Client: The target is a 2Fe-2S ferredoxin from Alteromonadaceae: MTIIKYVDAENNVTEVEAETGESIMSLAVNNMVDGIVGECGGAQACATCHCYLDNKYAKHFSEMSEMEEAMLESAPQRTETSRLSCQLMLKDDTPDIEVSLPSSQY

The starting binder is a nanobody: QVQLVESGGGLVRPGGSLRLSCAASGSTSSINPMGWYRQAPGKQRELVARINKKGRIEYADSVKGRFTISRDNAKNAVYLQMNSLKPEDTAVYYCNAYDSGEFGAFYWGQGTQVTVSS

Predicted starting complex, target first:
């Protein structure tokens, strides 16, 4: 079974069993993981599902769309590894994934 | 589509109790966390309590020990028992639910007023 790890800015780890068809954001919201807000529900109308995805995991997910890029321009604490977790879709063949969370989504 | 209908608000004296109810209707199979937020005049909306299908519960620190959230998964209904009410609990209380369906969406009720006043 696949485990998704959410690592907050204080290095606390929350581990959640992956569910195919959910985004990393939706999985977090369903399991009430702290540090992901997802105010718009995943509609790419906000940046409150901001996370960091190490490049070693990037091949398992779709490339950043122009819309995601535009929303990330307004994200506080954006880095080169920043993604919107609502755009990171889990599949049956997704391996164990770790994402880091910013200290604030605002 | 999901619709949330709140009930149970009202005027109560300090130390009193109220029970809020919220029922979800429509396409409810993908609803998971449900909960309550509140907004007092001039303040930002804040989480009060939420509960997921597996029974994990979170409370705001300001209400721990006084409020109890519960959920009926078969009815897609969530309840908030509010005891030992204080004037600072005065706010509009909103039911909230997350539906992870195809695109994901948060749904909000219309709100129910809770007023704690002598």
């Amino acid at each position: 079974m696949t485990i998704i790890k959410y690592v907050d800015a204080e290095n606390n780890v929350t581990e959640v069993e992956a569910e195919t068809g959910e985004s990393i954001m939706s999985l977090a919201v369903n399991n009430m993981v702290d540090g992901i807000v997802g105010e718009c529900g995943g509609a790419q109308a906000c940046a409150t599902c901001h996370c960091y995805l190490d490049n070693k995991y990037a091949k398992h997910f779709s490339e950043m769309s122009e819309m995601e890029e535009a929303m990330l321009e307004s994200a506080p604490q954006r880095t080169e590894t920043s993604r919107l977790s609502c755009q990171l879709m889990l599949k049956d063949d997704t391996p164990d994934i770790e994402v880091s969370l910013p200290s604030s989504q605002y | 589509q999901v619709q949330l209908v709140e009930s149970g608000g009202g005027l109560v004296r300090p130390g009193g109790s109220l029970r809020l109810s919220c029922a979800a209707s429509g396409s409810t199979s993908s609803i998971n966390p449900m909960g309550w937020y509140r907004q007092a005049p001039g303040k930002q909306r804040e989480l009060v309590a939420r509960i997921n299908k597996k029974g994990r519960i979170e409370y705001a620190d300001s209400v721990k020990g006084r409020f109890t959230i519960s959920r009926d998964n078969a009815k897609n209904a969530v309840y908030l028992q509010m005891n030992s009410l204080k004037p600072e609990d005065t706010a509009v209380y909103y039911c909230n639910a997350y539906d992870s369906g195809e695109f994901g969406a948060f749904y909000w009720g219309q709100g129910t007023q809770v007023t704690v006043s002598s």

Where do they meet?

Consultant: The site includes the target's helical Met25, Ser26, Val29, Asn30 and Asn31, and its loop residues Glu22, Met32, Asp34 and Val37 through Gly41. The binder's CDR1 rests on the helix, its CDR2 gathers around target Met32, and its CDR3 spans the helix and the Gly41 loop. Numbering is sequential along each chain, with no antibody scheme. All structures and binding outcomes here are computed, not measured.

Client: What does Asn52Gln + Tyr98Ile do to the binder?

Consultant: It brings a large predicted loss. Originally, Asn52 in CDR2 hydrogen-bonds to the backbone of target Asn30, while Tyr98 in CDR3 lies against target Met25, Ser26 and Val29. The variant cannot be placed reliably, and neither mutation can be blamed alone.

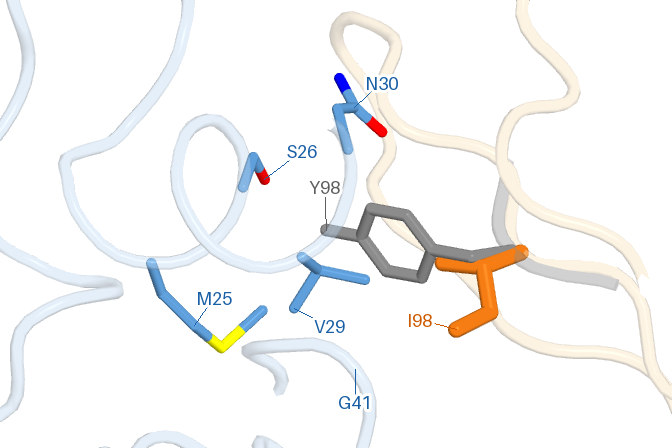
Tyr98Ile overlaid on the earlier pose, with the old side chain gray, the new one orange, and target residues including Met25, Ser26 and Val29 blue. The close-ups each come from a single predicted structure, whose polar contacts are dashed; the description keeps to bonds found in a majority of the models.

Client: And Ala105Leu, in CDR3?

Consultant: Predicted affinity falls. Alanine only grazes target Gly41, and the leucine variant has no dependable pose. There may be little room for added bulk.

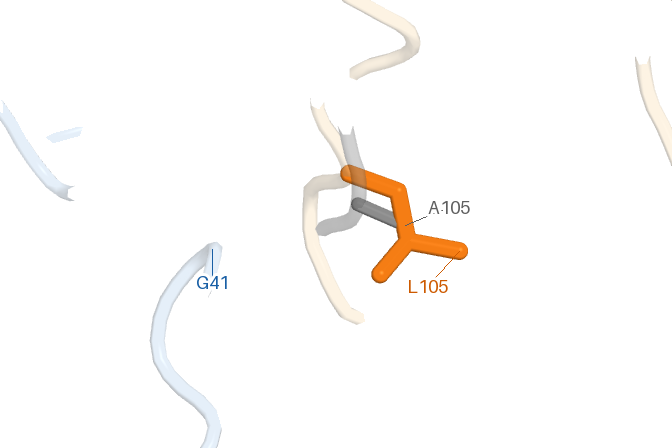
Ala105Leu beside target Gly41.

Client: What about Asn52Leu?

Consultant: The predicted loss is large, so the starting design remains the incumbent. The pose is uncertain, but leucine, though similar in size, lacks the amide that presumably secures Asn52 to the backbone of target Asn30.

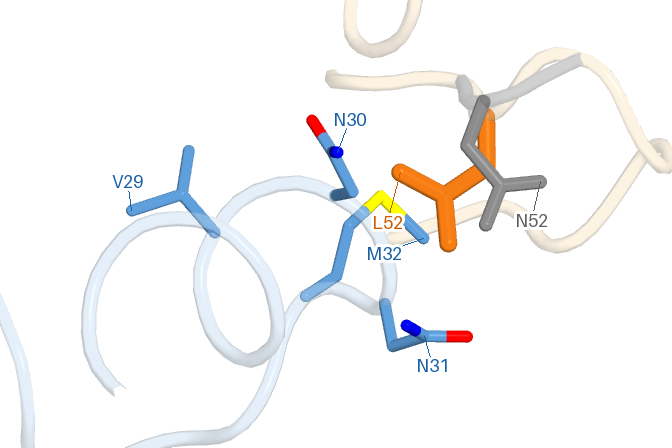
Asn52Leu overlaid on the earlier pose, near target Asn30 and Met32.

Client: How does Arg50Lys + Phe106Trp fare?

Consultant: It gives a predicted gain and becomes the incumbent. Lys50 in CDR2 touches target Met32, as arginine does. Trp106 in CDR3 keeps phenylalanine's contacts with target Val29 and Glu39 and adds a hydrogen bond to the Gly38 backbone, which suits its ring NH. Binder Tyr98 also trades its bond to target Ser26 for one to the Gly41 backbone. Either mutation, or both, could be responsible.

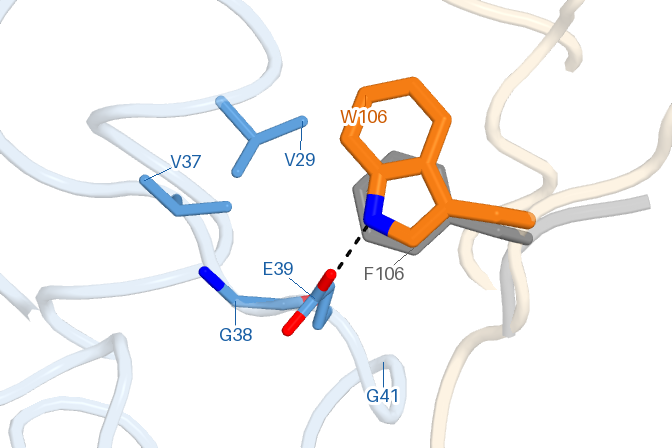
Phe106Trp near target Val29, Gly38 and Glu39.

Client: What happens with Asn32Ser + Ala105Gly?

Consultant: Predicted affinity falls. The incumbent's Asn32, in CDR1, hydrogen-bonds to the backbone of target Asn30, a residue the shorter serine hardly reaches. Glycine, like alanine, merely brushes target Gly41, but binder Tyr98 loses its bond there. The mutations' effects cannot be separated.

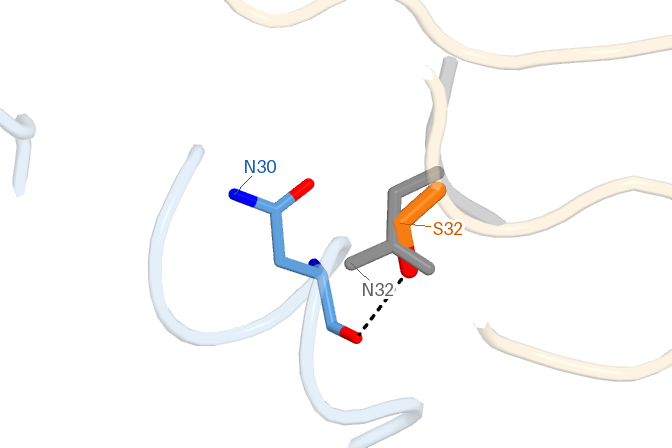
Asn32Ser beside target Asn30.

Client: And Tyr98Asn?

Consultant: A large predicted loss follows, with no trustworthy pose. Tyrosine covers target Met25 and Val29 while bonding to the Gly41 backbone. Asparagine is probably too short and polar to do both.

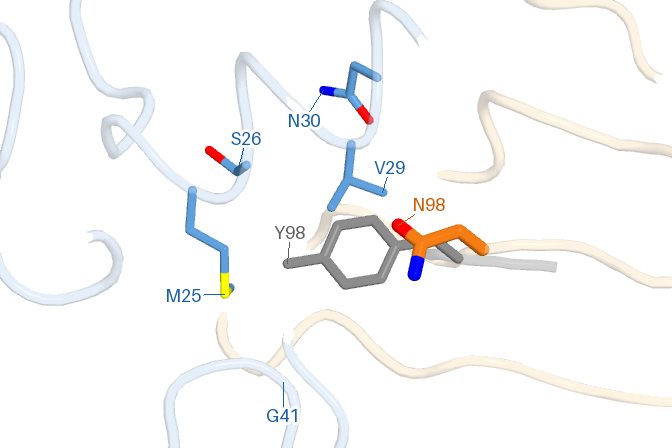
Tyr98Asn near target Met25, Val29 and Gly41.

Client: What does Gly104Pro do in CDR3?

Consultant: Predicted affinity rises, and the mutation is carried forward. Glycine skims target Cys40 and Gly41, and proline skims only Gly41, so direct contact explains little. Binder Tyr98 regains its bond to target Ser26, perhaps because proline restricts the loop to a helpful shape.

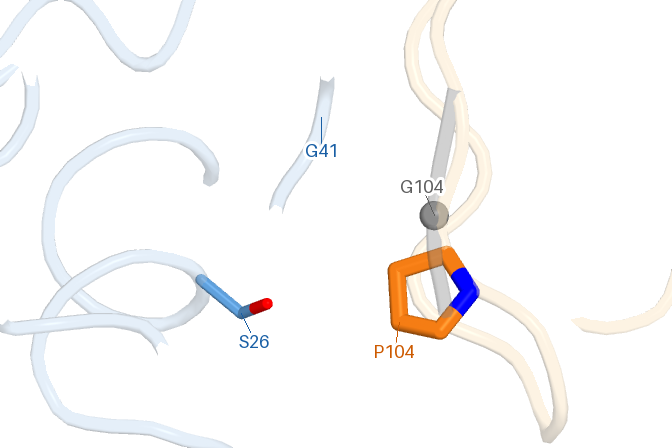
Gly104Pro with target Ser26 and Gly41.

Client: How about Tyr98Ser?

Consultant: Predicted affinity falls sharply. Tyrosine's broad packing and its bonds to target Ser26 and Gly41 give way to a faint touch on Val29, and the binder shifts. A new salt bridge from binder Lys54 to target Glu19 apparently cannot compensate.

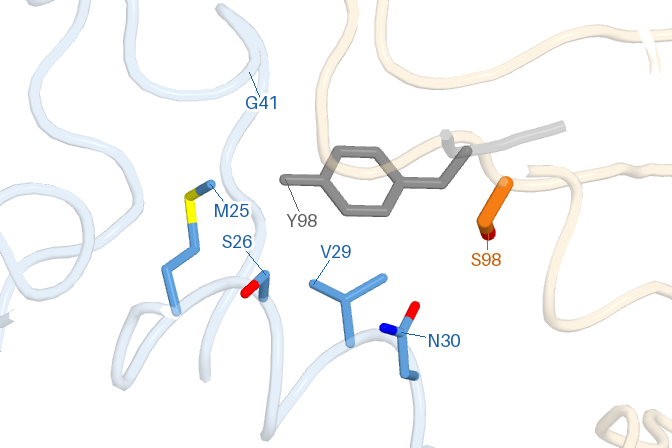
Tyr98Ser near target Ser26, Val29 and Gly41.

Client: And Pro33Leu, in CDR1?

Consultant: That is a predicted gain, making a new incumbent. Leucine keeps proline's contacts with target Val29 and Met32, and its backbone now hydrogen-bonds to target Asn30. Proline has no backbone NH, so replacing it may enable that bond while preserving nonpolar packing. Binder Ser100 also gains a bond to target Asn30, while binder Asn32 loses its own.

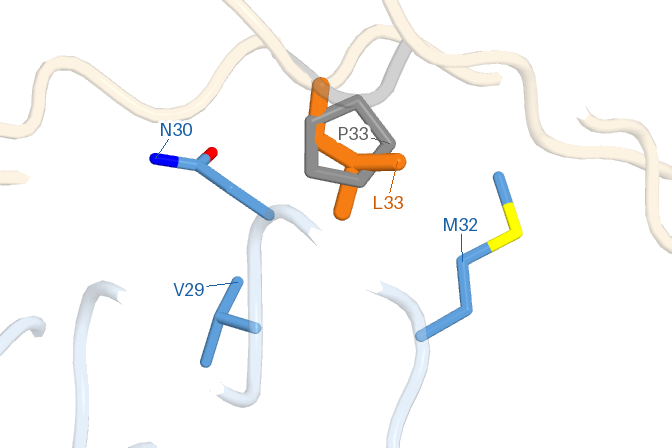
Pro33Leu with target Val29, Asn30 and Met32.

Client: What comes of Leu33Phe?

Consultant: The result is a large predicted loss and no reliable placement. Leucine fits against target Val29 and Met32, where a rigid aromatic ring is probably too bulky.

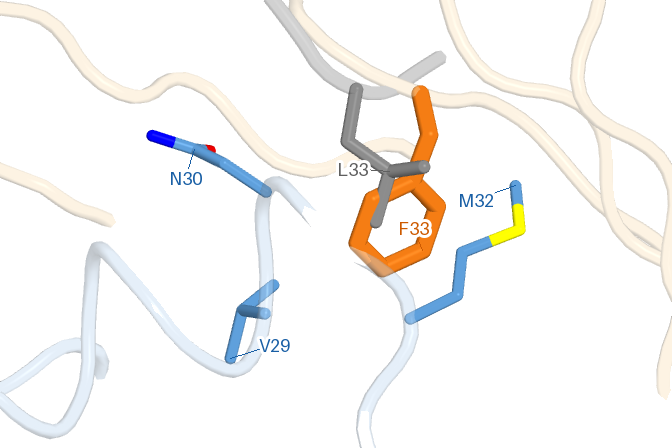
Leu33Phe near target Val29 and Met32.

Client: And Leu33Asn?

Consultant: Predicted affinity falls. Asparagine touches target Val29 and bonds to its backbone, but leucine's Met32 contact and Asn30 bond disappear. This patch seems to prefer a nonpolar partner.

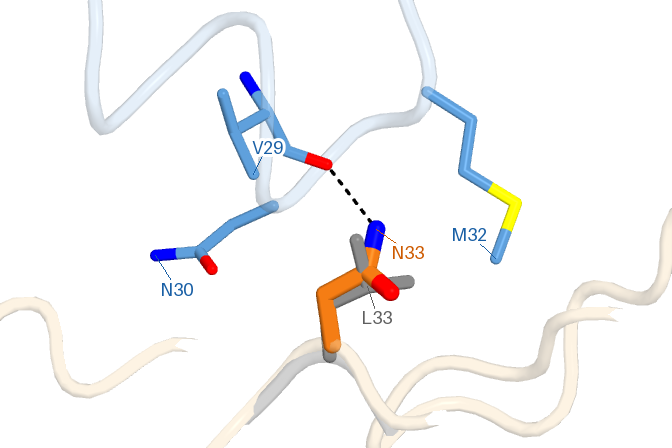
Leu33Asn near target Val29, Asn30 and Met32.

Client: How does Asn32Leu compare?

Consultant: It shows a large predicted loss. Either side chain rests on target Asn30, but binder Leu33 loses its backbone bond there, and both Leu33 and binder Asn52 lose their packing with target Met32. The harm appears to come through the neighbours.

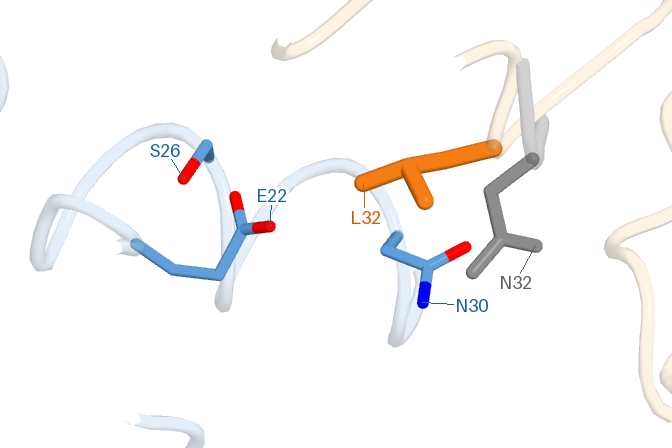
Asn32Leu with target Glu22, Ser26 and Asn30.

Client: What about Tyr98His?

Consultant: Predicted affinity falls, though less steeply than with asparagine or serine. Histidine retains the bond to target Ser26 and contact with Val29 and Gly41, but loses Met25 and tyrosine's bond to the Gly41 backbone. A smaller polar ring seems to do part of the job.

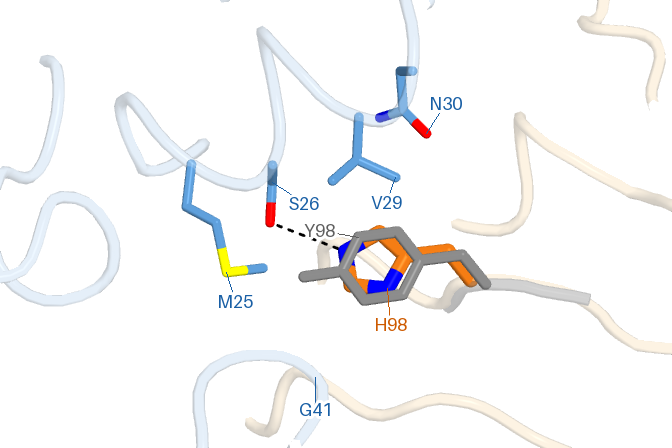
Tyr98His near target Met25, Ser26 and Gly41.

Client: And Ile51Tyr, in CDR2?

Consultant: It is a predicted loss. Both residues have only marginal contact with target Met32, which explains little. Binder Leu33 loses its bond to target Asn30, suggesting an indirect disturbance, although binder Lys54 gains a salt bridge to target Glu19.

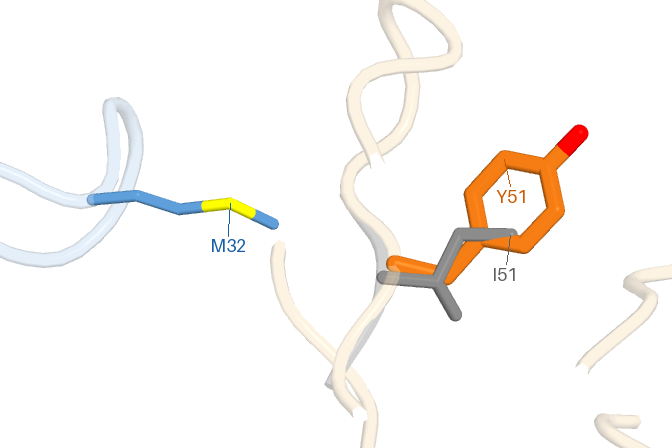
Ile51Tyr beside target Met32.

Client: What does Asn52Phe + Ile57Val give?

Consultant: Predicted affinity falls steeply, leaving no credible pose. Phenylalanine cannot reproduce asparagine's side-chain bond to target Asn30, while the incumbent's Ile57 scarcely meets target Met32. Position 52 is the likelier cause, but this variant does not isolate it.

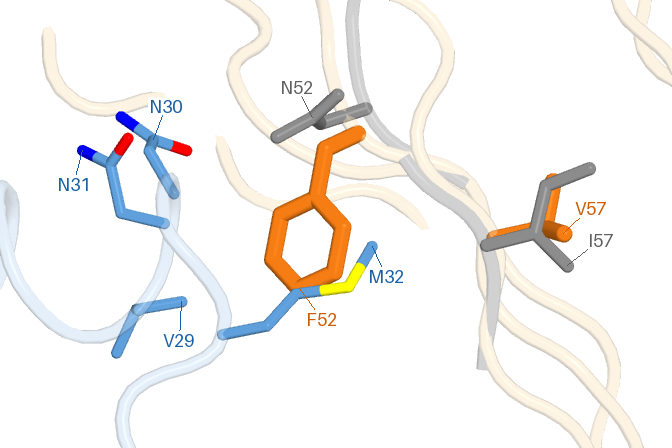
Asn52Phe + Ile57Val overlaid on the earlier pose, near target Asn30 and Met32.

Client: And Tyr98Thr?

Consultant: The predicted loss is large, and the placement uncertain. Threonine has a hydroxyl but probably lacks the reach with which tyrosine links target Ser26 and Gly41.

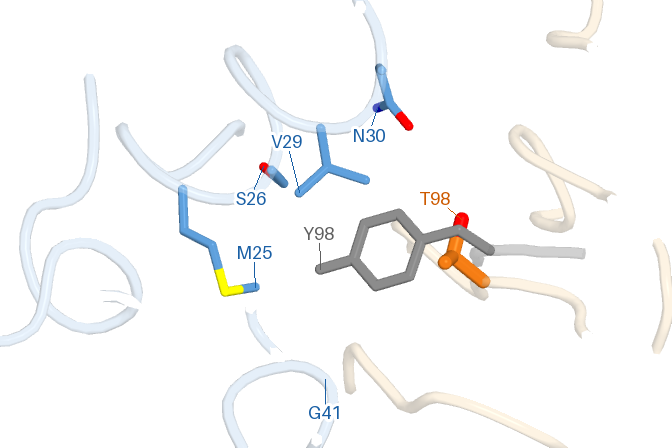
Tyr98Thr with target Ser26, Val29 and Gly41.

Client: How about Leu33Trp + Trp106Met?

Consultant: Predicted affinity falls a long way, with no dependable pose. Tryptophan may crowd leucine's place against target Val29 and Met32, and methionine lacks the ring NH for bonding to target Gly38. Either could matter.

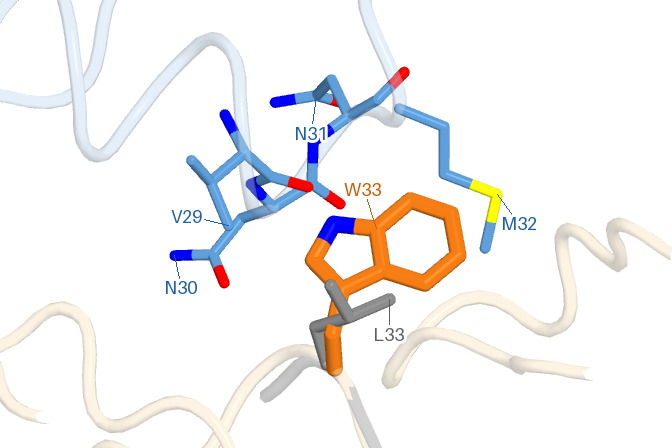
Leu33Trp overlaid on the earlier pose, near target Val29 and Met32.

Client: What happens with Asn52Gly?

Consultant: It brings a large predicted loss. Removing the side chain removes its bond to target Asn30 and most of its contact with Met32. Binder Leu33 also loses its backbone bond, so Asn52 may help seat CDR1 too.

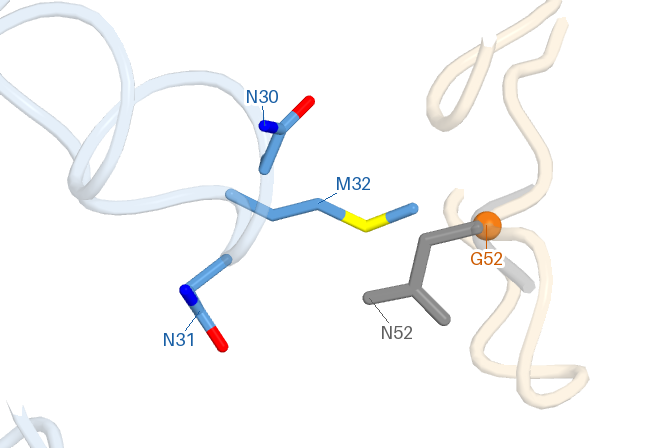
Asn52Gly near target Asn30, Asn31 and Met32.

Client: Which design is best overall?

Consultant: The incumbent carrying Pro33Leu + Arg50Lys + Gly104Pro + Phe106Trp, a large predicted gain over the start, with moderate confidence in its modelled interface. Its sequence is: QVQLVESGGGLVRPGGSLRLSCAASGSTSSINLMGWYRQAPGKQRELVAKINKKGRIEYADSVKGRFTISRDNAKNAVYLQMNSLKPEDTAVYYCNAYDSGEFPAWYWGQGTQVTVSS

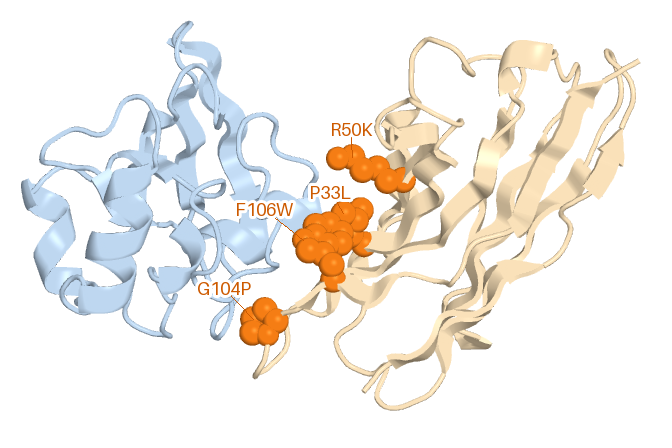
The final complex, with the target pale blue, the binder pale orange, and side chains that differ from the start as orange spheres.

Client: So what does this target want from a binder?

Consultant: The predictions favor nonpolar packing around target Val29 and Met32, bordered by hydrogen bonds to exposed target backbone. On the binder, that means a long, hydroxyl-bearing aromatic at 98, asparagine's compact amide at 52 and 32, and a medium aliphatic side chain such as leucine at 33. They also favor proline at 104, and Trp106, bonded to target Gly38, together with Lys50.

They argue against shrinking binder Tyr98, replacing Asn52, putting aromatics or asparagine at 33, and adding bulk at 51 or 105. A new polar contact elsewhere is not expected to repay the loss of these central ones.